# Mutating a nanobody against a DUF3572 protein

The surface this nanobody covered was mostly helical, a run of hydrophobic side chains bordered by glutamates at one end and arginines at the other. It belongs to a DUF3572 domain-containing protein from Hyphomicrobiales.

Target sequence: MALLRGKSSLTKQEAEMIGVAGLSYLASDPERIGRFLAVTGLGPENVRAAARDPSFLPALLDHLLANEKELVAFAEEMNLDPARVRTARDVLSPPVVL

Starting nanobody: QVQLVETGGGLVQPGGSLRLSCAASGFTSGVLYNGWARQVPGKGLEWVSYISSSGTALYQDSVKGRFTISRDNAKSTVYLQMNSLKPEDTAVYYCATIQFDDDTSIFKTSWGQGTQVTVSS

Residues are numbered sequentially along each chain, without an antibody numbering scheme. All structures and binding effects described here were predicted by computation, and none was measured in a laboratory.

At the start, the nanobody's CDR2 lay over the target's Gln13, Glu16, Met17 and Val20, while CDR3 reached from Leu23 to Val47, Arg48 and Phe56. Each step mutated the parent sequence, meaning the best nanobody so far.

## Step 1: F100Y/F107L

In CDR3, Phe100 rested on the target's Val47 and Arg48, and Phe107 on its Leu23, Ile33, Val47, Ala51 and Phe56. The double mutant ranked far better and became the parent sequence.

Tyr100 kept both contacts, Leu107 touched only Val47 and Phe56, and framework Trp111 gained a hydrogen bond to the target's Ser28. A smaller side chain at 107 may have let the loop settle, or tyrosine's hydroxyl may have suited the polar surroundings of the arginine.

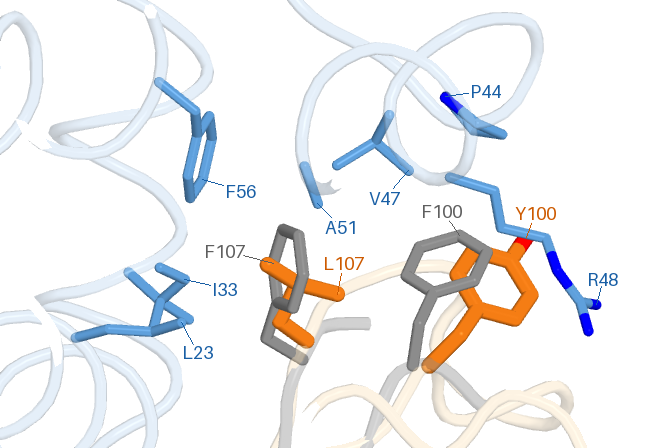
F107L and F100Y near the target's Ile33, Val47, Arg48 and Phe56, with old side chains gray, new ones orange and target residues blue. These views use one predicted model apiece and draw its polar contacts as dashes; the description keeps to bonds found in a majority of the models.

## Step 2: G30D/D102E/I106L

Gly30 in CDR1 only grazed the target's Arg48 and Arg52. In CDR3, Asp102 formed a salt bridge with Arg48, and Ile106 lay against the target's Pro30, Ile33 and Leu37. These mutations were expected to enhance affinity and were carried forward.

Asp30 added a second salt bridge to Arg48, Glu102 preserved the first, and Leu106 gave up Leu37. The extra charge pairing was a plausible cause, though it was not tested alone.

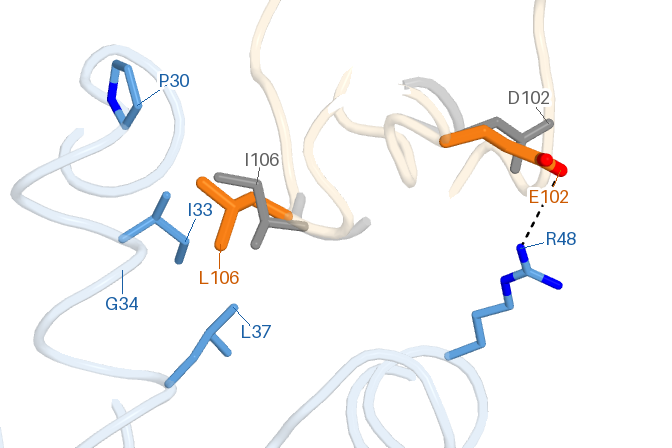
I106L and D102E with the target's Pro30, Ile33, Leu37 and Arg48.

## Step 3: D30Y/L107K

Asp30 paired with the target's Arg48, and Leu107 sat against its Val47 and Phe56. The variant ranked far worse and was discarded.

No reliable binding pose emerged. Tyrosine could not supply the negative charge, and lysine probably faced the cost of burying a charge among hydrophobic side chains.

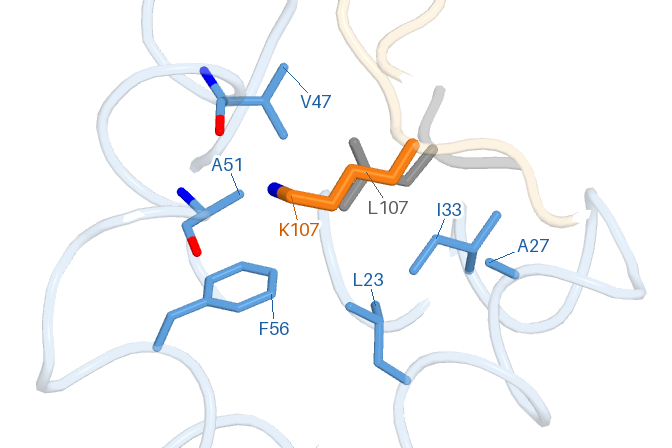
L107K laid onto the parent's pose, near the target's Ile33, Val47 and Phe56.

## Step 4: D30E/Y100S

Both Asp30 and Tyr100 contacted the target's Arg48, and the tyrosine also covered its Val47. Predicted affinity fell, so the parent sequence stayed.

Glu30 kept the salt bridge, but Ser100 no longer reached Val47. Three other contacts with the target disappeared: Glu102 with Arg48, the Val31 backbone with Arg52, and Leu106 with Pro30. Removing the ring may have loosened the surrounding loops.

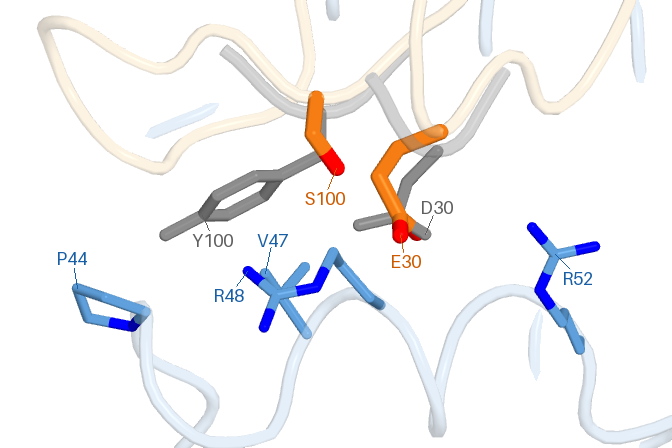
D30E and Y100S beside the target's Val47, Arg48 and Arg52.

## Step 5: S53Q/T109S

Ser53 in CDR2 hydrogen-bonded to the target's Arg52. Thr109 in CDR3 bonded to the backbone of the target's Ser24 and Ala27 and leaned on Ala27 and Ser28. This pair ranked worse and was dropped.

Both new residues kept those hydrogen bonds, and Ser109 added another to Ser24. However, packing on Ser28 was lost, as was the Val31 backbone bond to Arg52. Threonine's methyl group may have mattered, or the longer glutamine may have disturbed Arg52.

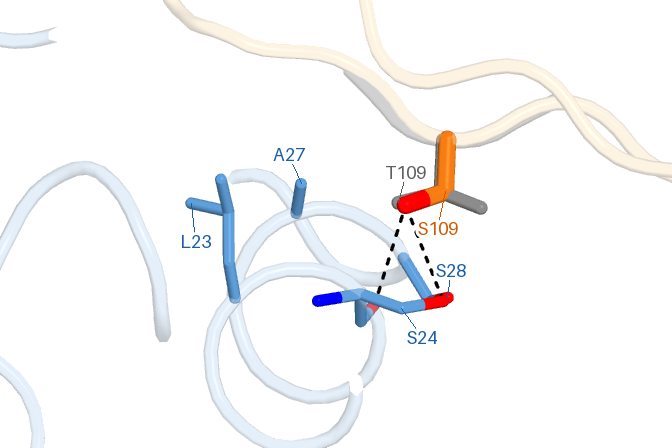
T109S against the target's Ser24, Ala27 and Ser28.

## Step 6: N34D/Y59F/Q99Y

Asn34 in CDR1 and Gln99 in CDR3 had no consistent contact with the target, and Tyr59 in CDR2 merely brushed its Gln13 and Met17. The triple mutant ranked better and became the parent sequence.

The new residues hardly touched the target either. Elsewhere, framework Trp47 gained a hydrogen bond to the target's Ser24 while leaving Met78, and Tyr50 gained one to Glu16. The benefit was probably indirect, perhaps through a shift in how the nanobody sat.

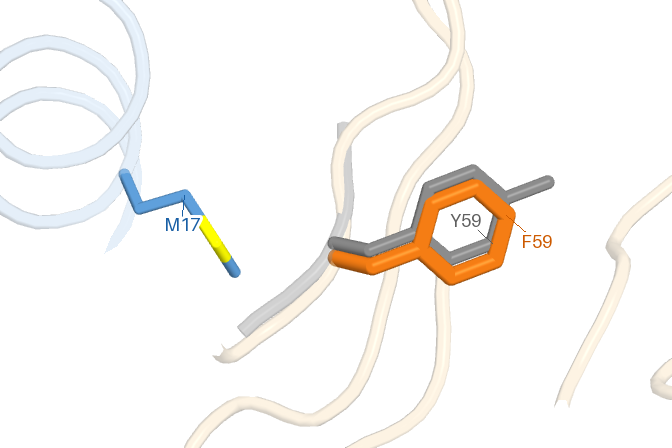
Y59F near the target's Met17.

## Step 7: Y50F/L107I

Tyr50 in CDR2 hydrogen-bonded to the target's Glu16 and lay across Glu16, Met17 and Val20. Leu107 now touched the target's Ile33, Val47 and Phe56. The mutations were expected to reduce affinity and were not kept.

Phe50 retained hydrophobic packing but had no hydroxyl for Glu16, a likely cost. Ile107 traded Phe56 for Leu23. The nanobody also lost Trp47's bond to Ser24 and Leu32's contact with the target's Arg52.

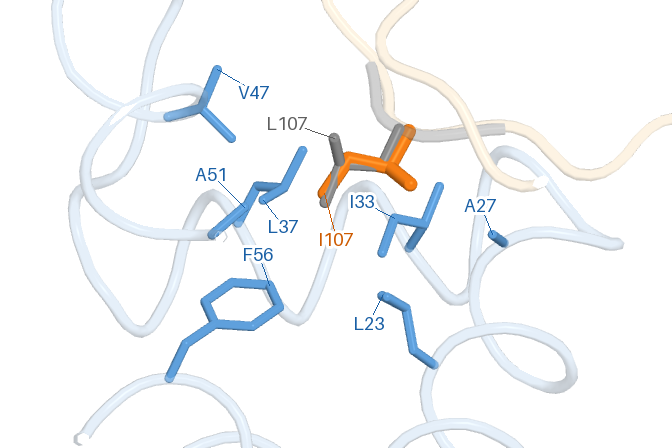
L107I among the target's Leu23, Ile33, Val47 and Phe56.

## Step 8: Y50R/L58I/Y100P

Tyr50 and its CDR2 neighbor Leu58 shared the target's Glu16 and Met17, with Leu58 also reaching Gln13. Tyr100 covered the target's Val47 and Arg48. The result ranked worse, leaving the parent sequence in place.

Arg50 formed a salt bridge with Glu16, Ile58 kept its contacts, and Asp30 gained a bridge to the target's Arg52. Pro100 lost Val47, however, and CDR3 slipped off the target's Pro30 and Ser28. Proline may have distorted the loop enough to outweigh the new charge pairs.

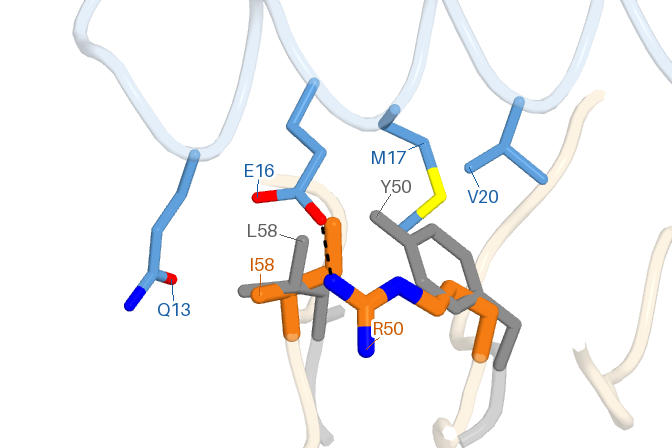
Y50R and L58I with the target's Gln13, Glu16, Met17 and Val20.

## Step 9: Y50T/L106D/T109N

Tyr50 spanned the target's Glu16, Met17 and Val20, Leu106 met its Pro30 and Ile33, and Thr109 held its Ser24, Ala27 and Ser28. A drop in affinity was predicted, and the variant was set aside.

Thr50 reached only Met17, and Asp106 made little contact. Asn109 bonded to Ser24's side chain in place of its backbone, and Trp47 lost its bond to that serine. Shrinking one residue and charging another probably weakened two hydrophobic patches.

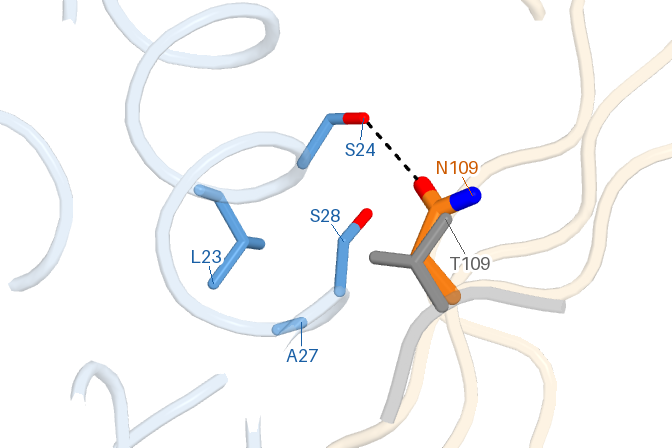
T109N beside the target's Ser24, Ala27 and Ser28.

## Step 10: Y50R/S105Y

Tyr50 bonded to the target's Glu16, while Ser105 in CDR3 touched Pro44 in a target loop. The combination ranked worse and was rejected.

Tyr105 still touched only Pro44. Arg50 again bridged to Glu16, as did Asp30 to Arg52, but this time Arg50 left Met17 and Val20. Neither arginine variant improved on the parent, suggesting that a salt bridge was no ready substitute for tyrosine's ring and hydroxyl.

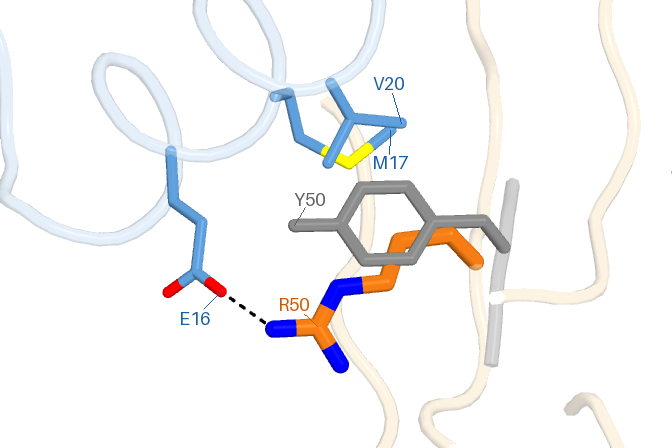
Y50R near the target's Glu16, Met17 and Val20.

## Step 11: Y33W/Y50H/Y100F

Tyr33 in CDR1 rested on the target's Val20 and Leu23, Tyr50 on its Glu16, Met17 and Val20, and Tyr100 on its Val47 and Arg48. Swapping these rings was expected to reduce affinity, so all three tyrosines remained.

Trp33 lost Leu23, and His50 lost Glu16. Phe100 added the target's Ala51, but Leu107 left Val47, and Trp47's bond to Ser24 vanished. Ring shape and hydroxyl placement seemed to matter, though no single mutation could be blamed.

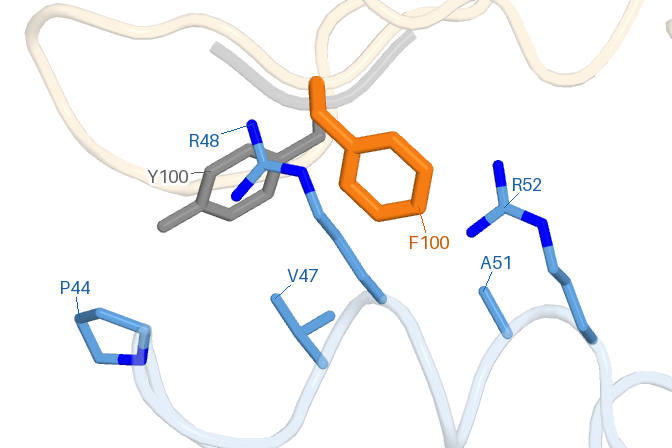
Y100F with the target's Val47, Arg48 and Ala51.

## Step 12: F59T/L107I

Phe59 scarcely reached the target's Met17, whereas Leu107 nestled against its Ile33, Val47 and Phe56. The ranking was essentially unchanged, and the parent sequence was retained.

Thr59 stayed peripheral, and neighboring Gln60 picked up Met17. Ile107 kept all three contacts and added the target's Leu23. Isoleucine therefore appeared tolerable, pointing to Y50F as the likelier problem in step 7.

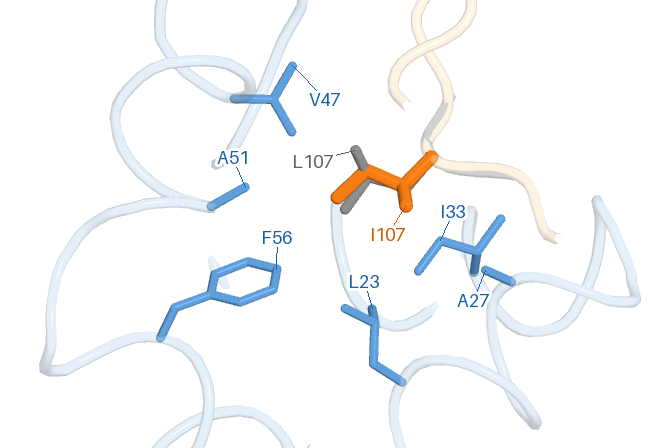
L107I surrounded by the target's Leu23, Ile33, Val47 and Phe56.

## Step 13: Y100R/K108R/T109L

Within CDR3, Tyr100 lay on the target's Val47 and Arg48, Lys108 skimmed its Ala27, and Thr109 bonded to the backbone at Ser24 and Ala27. This variant ranked far worse and was abandoned.

The complex could not be modeled with confidence. Arg100 would have brought positive charge next to the target's Arg48, and Leu109 would have replaced a hydrogen-bonding hydroxyl with bulk.

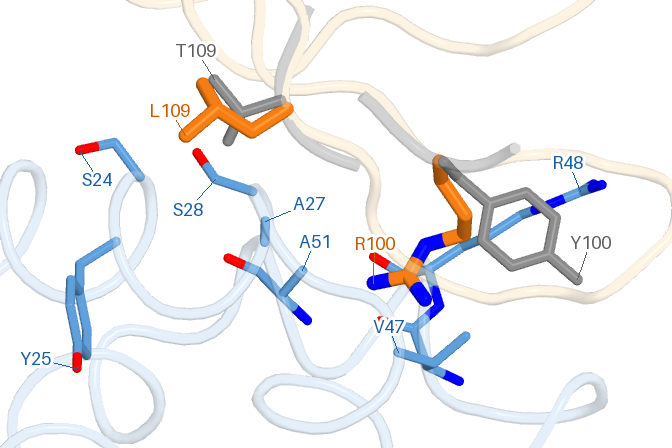
T109L and Y100R laid onto the parent's pose, near the target's Ser24, Ala27, Val47 and Arg48.

## Step 14: Y50I/I98V/L106V

Tyr50 bonded to the target's Glu16. In CDR3, Ile98 touched the target's Leu23 and Ser24, and Leu106 its Pro30 and Ile33. With these smaller side chains the design ranked worse, and the parent sequence stood.

Val98 kept its contacts, while Val106 traded both of its partners for Leu37. Ile50 held Met17 and Val20, but the bonds from position 50 to Glu16 and from Trp47 to Ser24 were gone. Hydrophobic packing alone again seemed insufficient at 50.

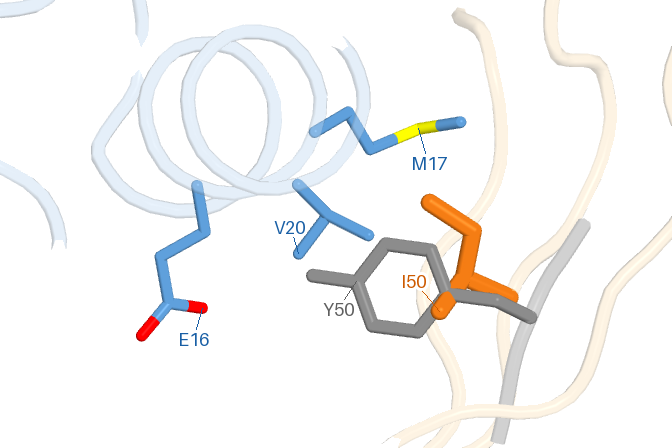
Y50I with the target's Glu16, Met17 and Val20.

## Step 15: Y33R/Y50E/Y100K

Tyr33, Tyr50 and Tyr100 covered hydrophobic target residues, including Leu23, Val20 and Val47 respectively. Making all three charged was expected to reduce affinity sharply, and the mutations were discarded.

The prediction gave no dependable pose. Besides removing three rings, the mutations probably set like charges together: Glu50 by the target's Glu16, and Lys100 by its Arg48.

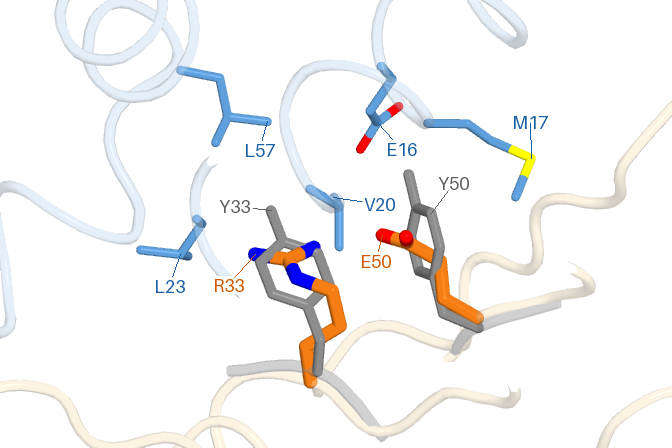
Y33R and Y50E laid onto the parent's pose, near the target's Glu16, Val20 and Leu23.

## Step 16: L32K/S105G/L107D

Leu32 in CDR1 contacted the target's Ala51 and Arg52, Ser105 its Pro44, and Leu107 its Ile33, Val47 and Phe56. The mutant ranked far below the parent sequence, which was kept.

Its placement on the target was uncertain. As with lysine in step 3, aspartate at 107 would have put charge into a hydrophobic pocket. Lys32 may also have been repelled by Arg52.

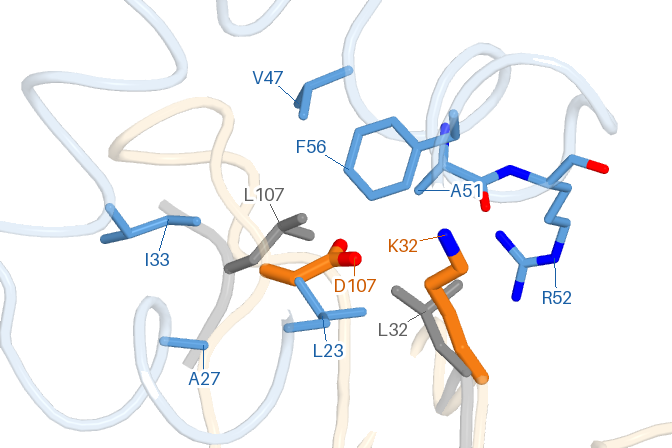
L107D and L32K laid onto the parent's pose, near the target's Ile33, Val47, Arg52 and Phe56.

## Step 17: D30T/K108G/T109V

Asp30 paired with the target's Arg48, Lys108 lightly touched its Ala27, and Thr109 bonded to the backbone at Ser24 and Ala27. A large loss of affinity was predicted, and the variant was not adopted.

Thr30 lost the salt bridge. Val109, shaped like threonine but without a hydroxyl, kept its packing yet lost both hydrogen bonds. Val31 and Leu32 also left the target's Arg52, and Tyr50 lost its bond to Glu16. Losing polar anchors, perhaps compounded by a flexible Gly108, likely loosened the interface.

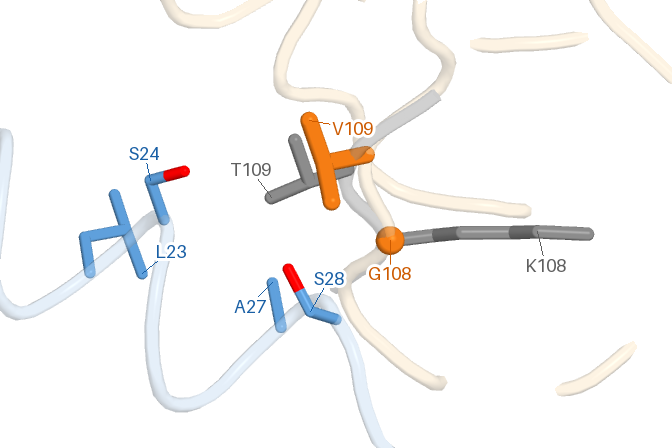
T109V and K108G beside the target's Ser24, Ala27 and Ser28.

## The resulting nanobody

The best design came from step 6 and carried G30D/N34D/Y59F/Q99Y/F100Y/D102E/I106L/F107L. It ranked far better than the starting nanobody, and its interface was predicted with confidence.

Final sequence: QVQLVETGGGLVQPGGSLRLSCAASGFTSDVLYDGWARQVPGKGLEWVSYISSSGTALFQDSVKGRFTISRDNAKSTVYLQMNSLKPEDTAVYYCATIYYDEDTSLLKTSWGQGTQVTVSS

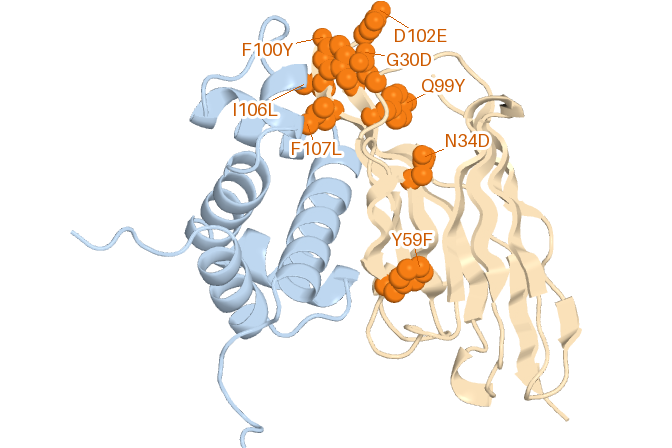
The final complex, with the target pale blue, the nanobody pale orange and the mutated side chains as orange spheres.

## What this target wants from a binder

Because mutations came in groups, each preference is an inference. Around the target's Arg48, the predictions favored acidic residues at nanobody positions 30 and 102, with a tyrosine at 100 that also covered Val47. For the target's hydrophobic patch around Ile33 and Phe56, they favored leucine at 106 and leucine or isoleucine at 107.

Along the target's helix from Glu16 to Ser28, the favored residues combined packing with hydrogen bonding: Tyr50 at Glu16, Trp47 at Ser24, and Thr109 on the backbone at Ser24 and Ala27. The nanobody's Tyr33, Leu58 and Ile98 supplied the surrounding packing.

The predictions argued against charge at 106 or 107, positive residues facing the target's arginines, small side chains at 100, and replacing Tyr50 or Thr109. Added salt bridges did not rescue designs that gave up packing elsewhere.